Interviewer: Let's start with the two chains. The target is a bacterial pentapeptide repeat-containing protein.
Target sequence: MDSILSERARVRDASHRFTQALELLSLPGQNERLAGIYALDGLAGEAVDAQMHGAITEVLSAFVRRRARYDLGFTPIERTSIEVQAALTALGRKPQQLSNQDRPLDLHGIALREAYLPLCHFENAFLYDCDFEGALLVGAHLKGAWLARCNLTRANLDGADLRGADLTGVKGLIPAHLTDVQWDNDTRWP
The binder is a minibinder of 64 residues.
Starting binder sequence: MKLTLKRVVYDEFGEAIYEEYEHGKHTWKVIQFLDVVVLINLDTGEIYSGITEEEAFEIIEESD

Modelled complex:
Amino acid sequence: MDSILSERARVRDASHRFTQALELLSLPGQNERLAGIYALDGLAGEAVDAQMHGAITEVLSAFVRRRARYDLGFTPIERTSIEVQAALTALGRKPQQLSNQDRPLDLHGIALREAYLPLCHFENAFLYDCDFEGALLVGAHLKGAWLARCNLTRANLDGADLRGADLTGVKGLIPAHLTDVQWDNDTRWP
Amino acid sequence: MKLTLKRVVYDEFGEAIYEEYEHGKHTWKVIQFLDVVVLINLDTGEIYSGITEEEAFEIIEESD
């Protein structure tokens, strides 16, 4: 009885914190949106259940997609904003589980210039058509990632795991930025 | 089935991010954040994600 009531209280608390974070994300102030991102990151660290973790991942990726979208045919000039960076850090904090939901992490077609993503976990993620100019991806876990047609000019991929990754059509990729990478026969090079 | 809208919360662009509904003896939050749908039963704490809006309302309709 007590353990059942405690579990229901914990689930209700988590769902309340989740919706409070969404309210913060929907405000026009950057500080409030950042607080919402931090609240979701903290909640994901508690790992209350798989449905809540999936919901947090979906919300953070949607937030990134909306705010980091760039115009077709234009090269963005601005670096990744602090709130987009915070969301990416939260999304990349843990490895993708083998349970894999039916939907890979979808961050394709966004501008991530100068993003700070060392050791991030983006295995199997949809990252095609991204602009990673100047991004730090040192030691990034990109096994099976879809990176086709990315701009990797001045991106640093030293130590990254690129086994099975799709890098077809990428630009700016030079050997000096690929020191100590892991790759295999399934890695597709430009 | 009597589905009573209690509350709507909007984002900075004027799009609803979640709605609270009563249906029978349960209160539900239907979250629609961009293309993400999450359904929460506020009385049981059950959470449904990876669903469509239509699926969310089907779940509500089929609840007791």
């Amino acid at each position: 009885m007590d353990s059942i009531l405690s579990e229901r209280a914990r689930v209700r608390d988590a769902s309340h914190r989740f919706t409070q974070a969404l309210e913060l994300l929907s405000l026009p102030g950057q500080n409030e949106r950042l607080a919402g991102i931090y609240a979701l990151d903290g909640l994901a660290g508690e790992a209350v259940d798989a449905q809540m973790h999936g919901a947090i991942t979906e919300v953070l990726s949607a937030f990134v997609r909306r705010r980091a979208r760039y115009d077709l045919g234009f090269t963005p000039i601005e670096r990744t904003s602090i709130e987009v960076q915070a969301a990416l850090t939260a999304l990349g904090r843990k490895p993708q589980q083998l349970s894999n939901q039916d939907r890979p992490l979808d961050l394709h077609g966004i501008a991530l210039r100068e993003a700070y993503l060392p050791l991030c976990h983006f295995e199997n993620a949809f990252l095609y058509d991204c602009d990673f100019e100047g991004a730090l991806l040192v030691g990034a876990h990109l096994k099976g990632a879809w990176l086709a047609r990315c701009n990797l000019t001045r991106a640093n991929l030293d130590g990254a795991d690129l086994r099975g990754a799709d890098l077809t059509g990428v630009k700016g990729l030079i050997p000096a930025h690929l020191t100590d990478v892991q790759w295999d026969n399934d890695t597709r090079w430009p | 089935m009597k589905l009573t809208l209690k509350r709507v919360v909007y984002d900075e662009f004027g799009e609803a991010i979640y709605e609270e509904y009563e249906h029978g003896k349960h209160t539900w939050k239907v979250i629609q954040f961009l293309d993400v749908v999450v359904l929460i039963n506020l009385d049981t704490g059950e959470i449904y994600s990876g669903i469509t809006e239509e699926e969310a309302f089907e779940i509500i309709e089929e609840s007791d």
Where do they meet?

Designer: Mostly on the target's helices, from Arg8 to Arg67, with Arg103 contributing from a loop. The site mixes greasy residues such as Phe18, Leu22, Leu25, Val59 and Ala62 with polar and charged ones: Ser26, Gln51, Glu23, Glu58 and the arginines Arg65, Arg66 and Arg67. The binder covers it with strands and their connecting loops. Both the structures and the shifts in binding come from a computational model; none of it has been measured.

Interviewer: The first variant is L34P. What does that residue do in the starting design?

Designer: Leu34 sits in a binder loop, against the target's Ala62 and Arg66. With proline there, predicted binding is reduced, so the starting design stays the reference. The model no longer settles on a reliable placement, so there are no new contacts to read. Proline is rigid and smaller than leucine, which probably suits this spot poorly.

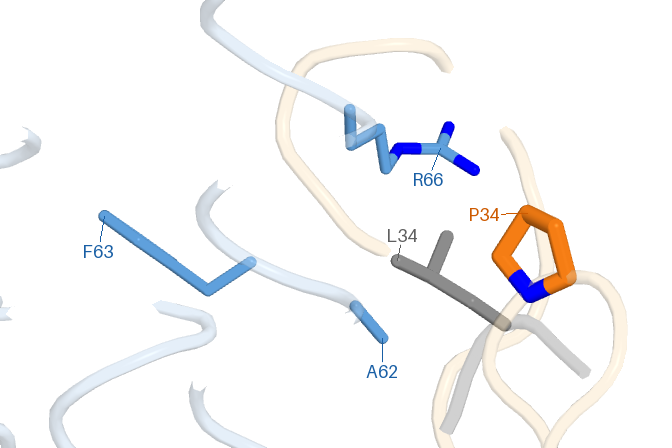
L34P in close-up, with the old side chain in gray, the new one in orange and target residues Ala62, Phe63 and Arg66 in blue. Here and below, any dashes link polar atoms that lie close in one sampled model; the text follows the consensus of the predictions, so the two can differ.

Interviewer: Next, F13Y/K29V, one mutation in a loop and one in a strand.

Designer: Phe13 only grazes the target's Arg66. Lys29 does more, packing against Thr19 and hydrogen-bonding to it. The variant comes out with reduced predicted binding, and the reference is kept. Again the modelled pose is unreliable. Valine's side chain can't form a hydrogen bond to Thr19, a likely part of the problem, though the two mutations can't be separated.

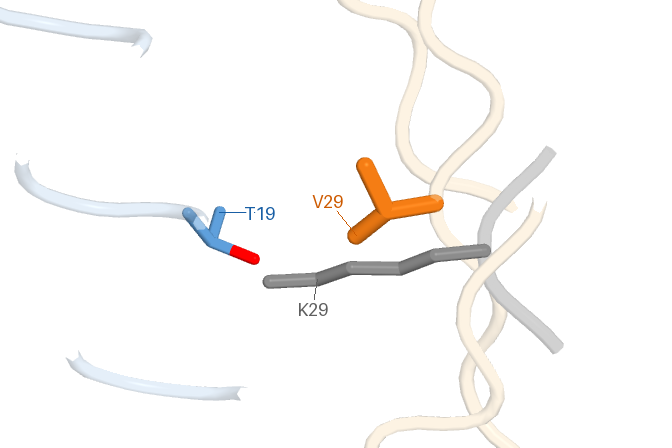
K29V beside the target's Thr19.

Interviewer: Then I47L, a swap between two greasy side chains of the same size.

Designer: Ile47, on the binder's last strand, packs on the target's Gln51 and Met52. Predicted binding is improved, and this variant becomes the reference. Leu47 keeps both contacts and adds Phe18. Nearby, Val38 also reaches Phe18, while Lys29 loses its hydrogen bond to Thr19. Leucine's different branching probably lets it meet Phe18 as well.

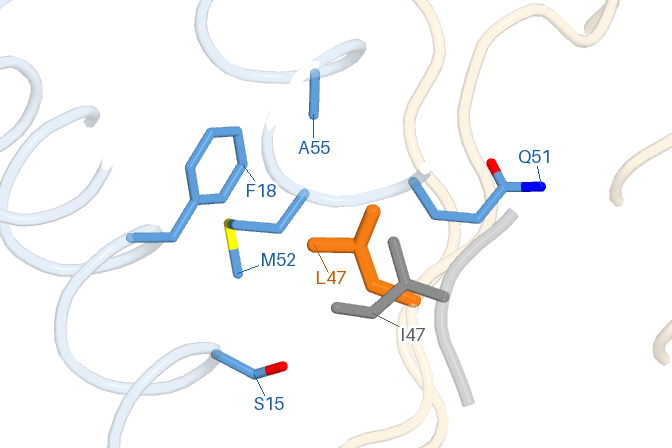
I47L among the target's Ser15, Phe18, Gln51, Met52 and Ala55.

Interviewer: K29R/F33Y comes next. What are those two touching?

Designer: Lys29 packs on the target's Thr19. Phe33 is in the greasy part of the site, against Leu22, Leu25, Val59 and Phe63. The model again gives improved binding, and the pair is carried forward. Arg29 packs on Thr19 and hydrogen-bonds to it; Tyr33 keeps Leu22, Leu25 and Val59 but not Phe63. Tyrosine preserves the aromatic ring, which may be why the swap is tolerated. Which mutation helps is unclear.

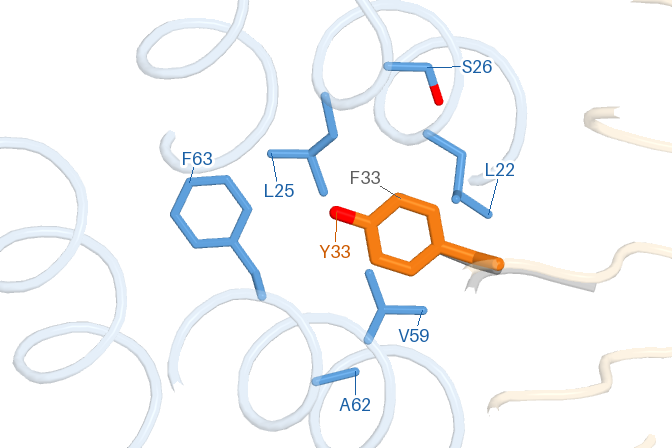
F33Y with the target's Leu22, Leu25, Ser26, Val59, Ala62 and Phe63.

Interviewer: What about F13V/V36N?

Designer: Phe13 has no steady contact in the reference. Val36, on the fourth strand, packs on the target's Glu58 and Val59. Predicted binding is strongly reduced, so the reference stands. No dependable pose emerges. Asparagine is polar where valine met Val59, a plausible cause, but the change at 13 came along with it.

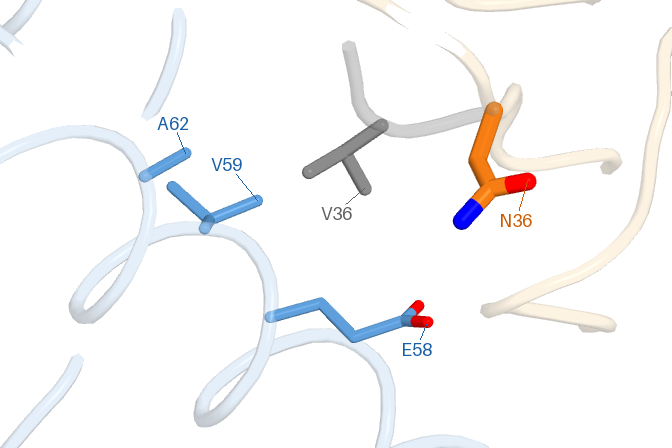
V36N laid onto the earlier design's pose, near the target's Glu58, Val59 and Ala62.

Interviewer: V36T/V37D returns to that strand.

Designer: Val36 has the same two partners, and its neighbor Val37 just brushes Glu58. This variant, too, has much reduced predicted binding and is dropped. Thr36 keeps Glu58 but loses Val59, and Asp37 still only brushes Glu58. Tyr33 also loses Leu22 and Leu25. Asp37 puts a negative charge near the negative Glu58, which probably doesn't help, though Thr36 may share the blame.

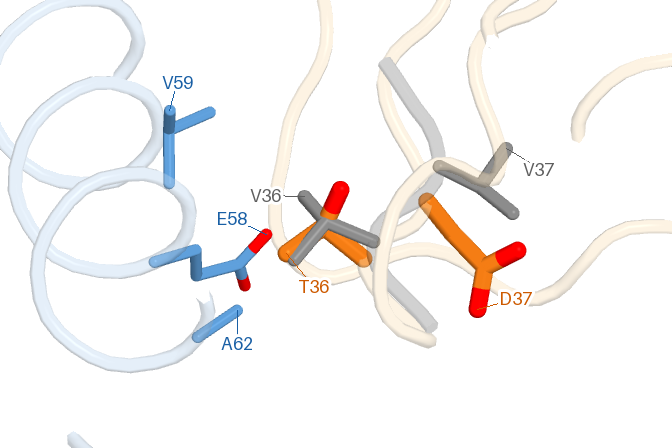
V36T and V37D near the target's Glu58, Val59 and Ala62.

Interviewer: And V36I/G50L, which makes both side chains larger?

Designer: Val36 still holds Glu58 and Val59, while Gly50 makes a backbone hydrogen bond to Glu58 from its loop. Predicted binding is reduced, and the reference doesn't change. Ile36 packs on Glu58 and Ala62 instead, and Leu50 packs on Glu58 and Arg103 without the backbone hydrogen bond. Losing that bond may cost more than the added bulk returns, but the pair hides each mutation's share.

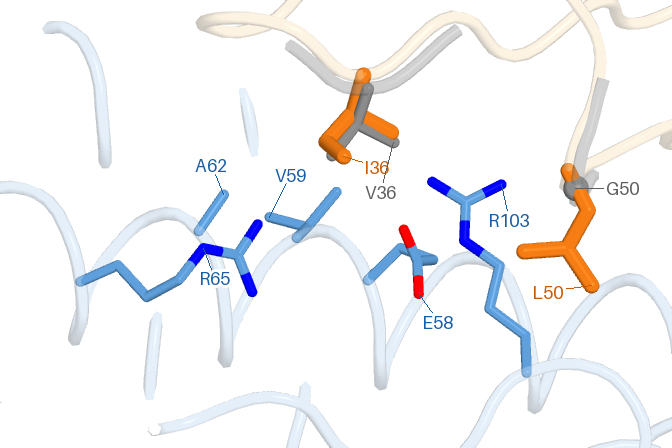
V36I and G50L with the target's Glu58, Val59, Ala62, Arg65 and Arg103.

Interviewer: D11K/D35P removes two negative charges from the binder. What were they doing?

Designer: Asp11 barely meets the target's Ser26, whereas Asp35 forms a salt bridge with Arg65. Even so, predicted binding is essentially unchanged, and the reference is retained. Lys11 finds no steady partner and Pro35 just grazes Ala62, so the salt bridge is gone. Phe13 now packs on Glu23 and Leu27, which may compensate.

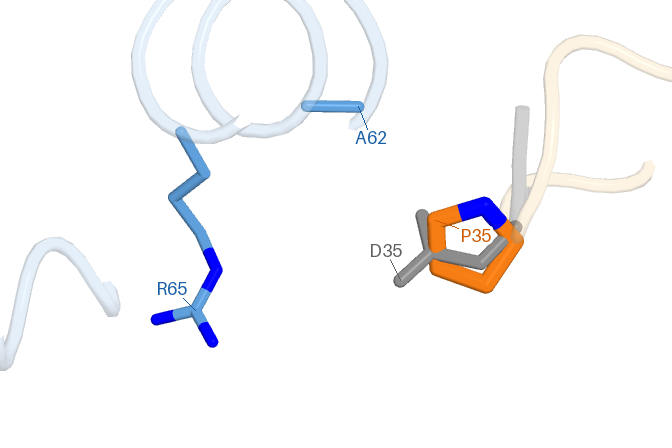
D35P near the target's Ala62 and Arg65.

Interviewer: Now D11S/F13D, in the same loop.

Designer: Asp11 grazes Ser26, and Phe13 has no lasting contact. Here predicted binding is improved, and the variant becomes the reference. Ser11 still only grazes Ser26, but Asp13 packs on it, with a hydrogen bond between the two backbones. Glu15 gains a salt bridge with Arg66, while Tyr18 loses its hydrogen bond to Glu23. A polar residue at 13 plausibly suits Ser26 better than an idle aromatic one, though the mutations were made together.

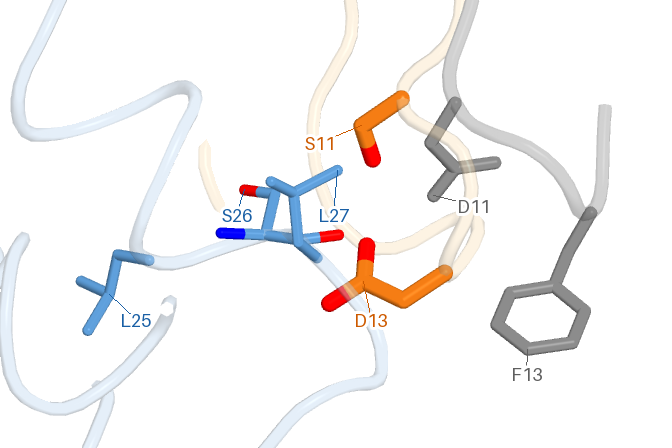
D11S and F13D, with the old binder laid onto the new pose, near the target's Leu25, Ser26 and Leu27.

Interviewer: Y18L/R29K touches two strands. What is there beforehand?

Designer: Tyr18 packs on the target's Glu23, and Arg29 lightly touches Thr19. Predicted binding is reduced, so both mutations are left out. Leu18 only skims Thr19 and Glu23. Lys29 does pack on Thr19, but Asp13 loses its contacts with Ser26. Leucine lacks tyrosine's ring and hydroxyl, a likely handicap beside Glu23.

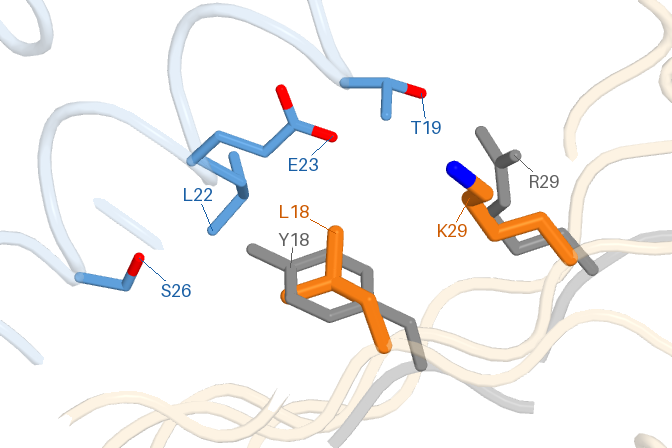
Y18L and R29K near the target's Thr19, Leu22, Glu23 and Ser26.

Interviewer: A16G/S49Y makes one residue smaller and the other much larger.

Designer: Ala16 slightly touches Ser26. Ser49 is busier: it packs on Ala55, its side chain hydrogen-bonds to Gln51 and to the backbones of Gln51 and Ala55, and its own backbone bonds to Gln51. Predicted binding falls sharply, and the reference holds. Gly16 still just touches Ser26. Tyr49 packs on Gln51, Gly54, Ala55 and Glu58, but the hydrogen bonds disappear. That exchange looks unfavorable, although A16G may contribute.

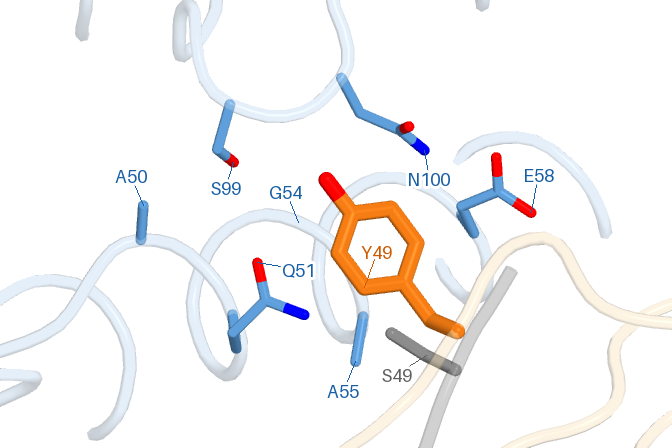
S49Y with the target's Ala50, Gln51, Gly54, Ala55, Glu58, Ser99 and Asn100.

Interviewer: Position 16 comes up again in Y10K/A16L, this time with a larger side chain.

Designer: Tyr10 has no steady contact, and Ala16 still only touches Ser26. The variant has improved predicted binding and is the new reference. Lys10 remains without a partner, while Leu16 packs on Leu22 and Glu23. Tyr18 regains its hydrogen bond to Glu23. The likely reason is greasy Leu16 meeting greasy Leu22, though Y10K isn't tested alone.

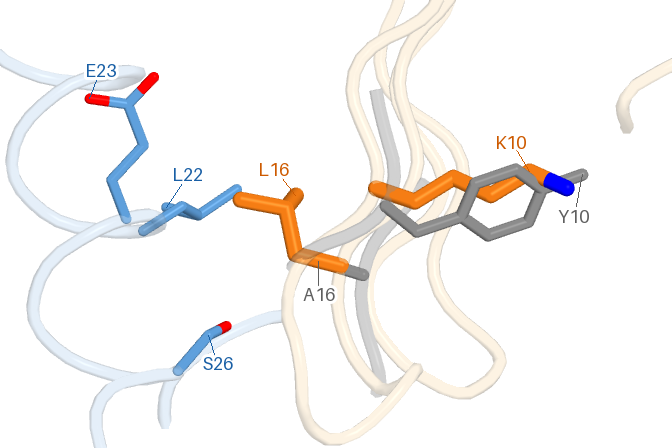
Y10K and A16L near the target's Leu22, Glu23 and Ser26.

Interviewer: How does L34F/L42I fare?

Designer: Leu34 packs on the target's Ala62 and Arg66; Leu42 skims Arg12. Predicted binding is about the same, and the reference is kept. Phe34 and Ile42 repeat those contacts, while Asp13 loses Ser26 and Val36 loses Val59. Each mutation trades one greasy side chain for another, which fits a small effect.

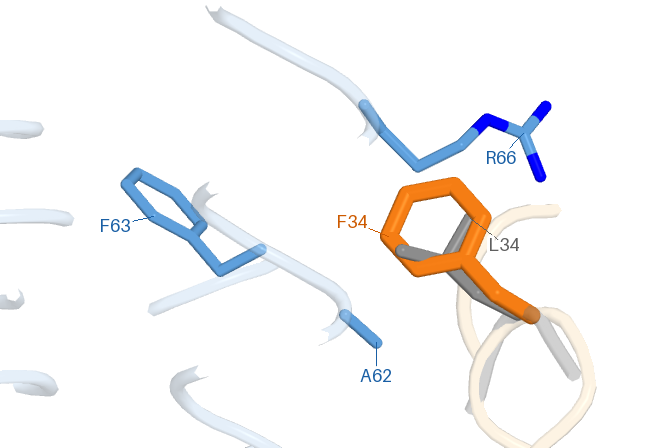
L34F against the target's Ala62, Phe63 and Arg66.

Interviewer: And G45S/L47Y, on the last strand?

Designer: Gly45 makes a backbone hydrogen bond to the target's Ser15. Leu47 packs on Phe18, Gln51, Met52 and Ala55. Predicted binding is much reduced, and the variant is set aside. Ser45 packs on Val11 but loses the bond to Ser15. Tyr47 keeps all but Ala55 and gains hydrogen bonds to Ser15 and Gln51. Those gains make the size of the drop hard to explain from contacts alone.

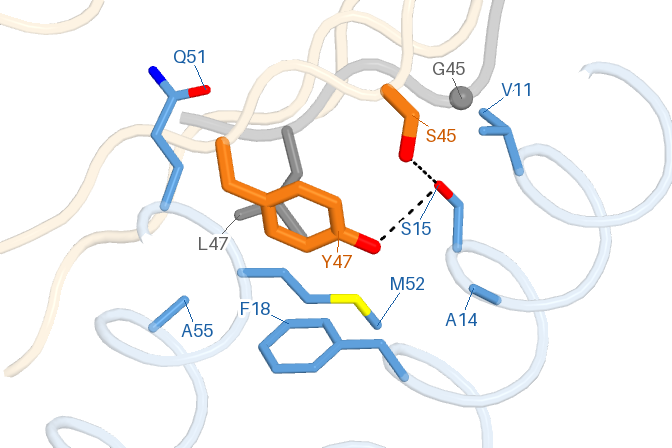
G45S and L47Y among the target's Val11, Ala14, Ser15, Phe18, Gln51, Met52 and Ala55.

Interviewer: Y33I/Y48N replaces two tyrosines.

Designer: Tyr33 packs on Leu22, Leu25 and Val59, while Tyr48 only brushes Gln51. The model predicts far weaker binding, so the reference remains. Ile33 keeps only Leu22, and Asn48 still brushes Gln51. Glu15 loses a salt bridge with Arg67. Isoleucine has no aromatic ring to span those greasy residues, a probable cause.

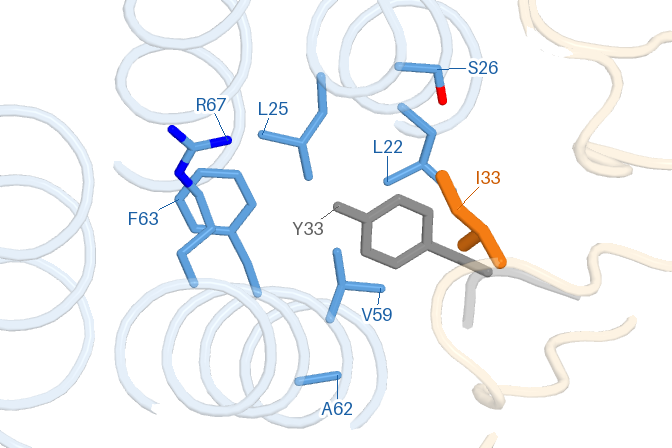
Y33I with the target's Leu22, Leu25, Ser26, Val59, Ala62, Phe63 and Arg67.

Interviewer: S49L is a single mutation. What does it tell us?

Designer: Ser49 still has its hydrogen bonds to Gln51 and Ala55. With leucine, predicted binding is reduced, and serine stays in the reference. Leu49 packs on Gly54 and Ala55 but makes none of those bonds. Since nothing else is mutated, the drop belongs to this change, and leucine's nonpolar side chain is the likely reason.

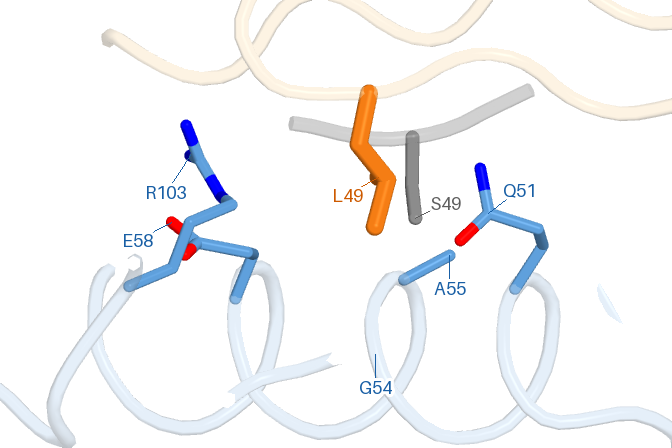
S49L near the target's Gln51, Gly54, Ala55, Glu58 and Arg103.

Interviewer: And Y33K/D43E?

Designer: Tyr33 has its three greasy partners, and Asp43 barely meets Arg12. Predicted binding is strongly reduced; the reference is unchanged. Lys33 loses all three partners, hydrogen-bonds to Ser26 and places its positive charge near Arg66. Glu43 touches Arg12 as lightly as before. A charged side chain in a greasy pocket beside an arginine is a likely liability.

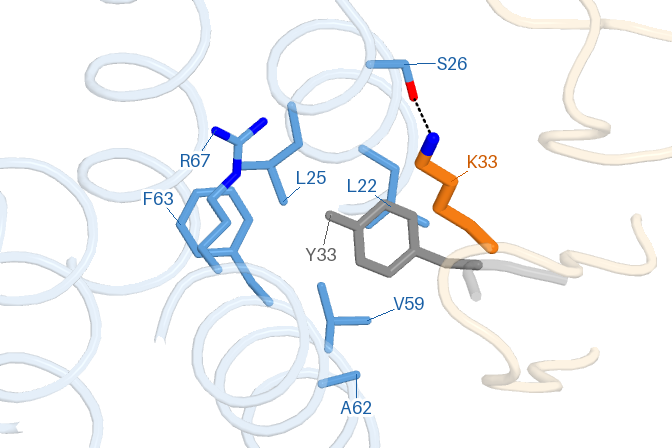
Y33K with the target's Leu22, Leu25, Ser26, Val59, Ala62, Phe63 and Arg67.

Interviewer: So which design ends up best?

Designer: The one that became the reference with Y10K/A16L. It carries Y10K, D11S, F13D, A16L, K29R, F33Y and I47L, and its predicted binding is far better than the starting design's.
Final binder sequence: MKLTLKRVVKSEDGELIYEEYEHGKHTWRVIQYLDVVVLINLDTGELYSGITEEEAFEIIEESD

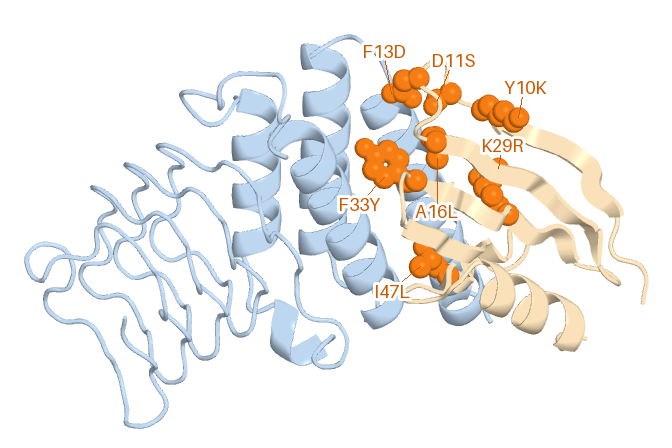
The whole final complex, target in pale blue and binder in pale orange, with side chains that differ from the start as orange spheres.

Interviewer: What does this target want from a binder?

Designer: The predictions favor a greasy center with polar contacts around it. At 33, an aromatic side chain suits Leu22, Leu25 and Val59; isoleucine and lysine both do badly, each alongside another mutation. At 47, leucine beats isoleucine in a clean test, and tyrosine fares poorly in a pair. Valine is the best choice seen at 36, since asparagine, threonine and isoleucine all appear in weaker variants, though never alone. Leucine at 16 looks useful against Leu22.

Around that center, position 49 needs a small polar side chain for Gln51 and Ala55: leucine alone is worse, and tyrosine is worse in a pair. Keeping Gly50 and Gly45, with their backbone hydrogen bonds, looks prudent. Tyrosine at 18 suits Glu23, and a long, positively charged side chain at 29 suits Thr19, with arginine against lysine unresolved. Aspartate at 13 appears to suit Ser26, and Glu15 can pair with Arg66 and Arg67.

At 34, leucine or phenylalanine seems fine, but proline doesn't. The salt bridge from Asp35 to Arg65 may be dispensable, since a variant without it holds level. What to avoid is mainly polar or charged side chains in the greasy center, and bulk that costs hydrogen bonds at its edge.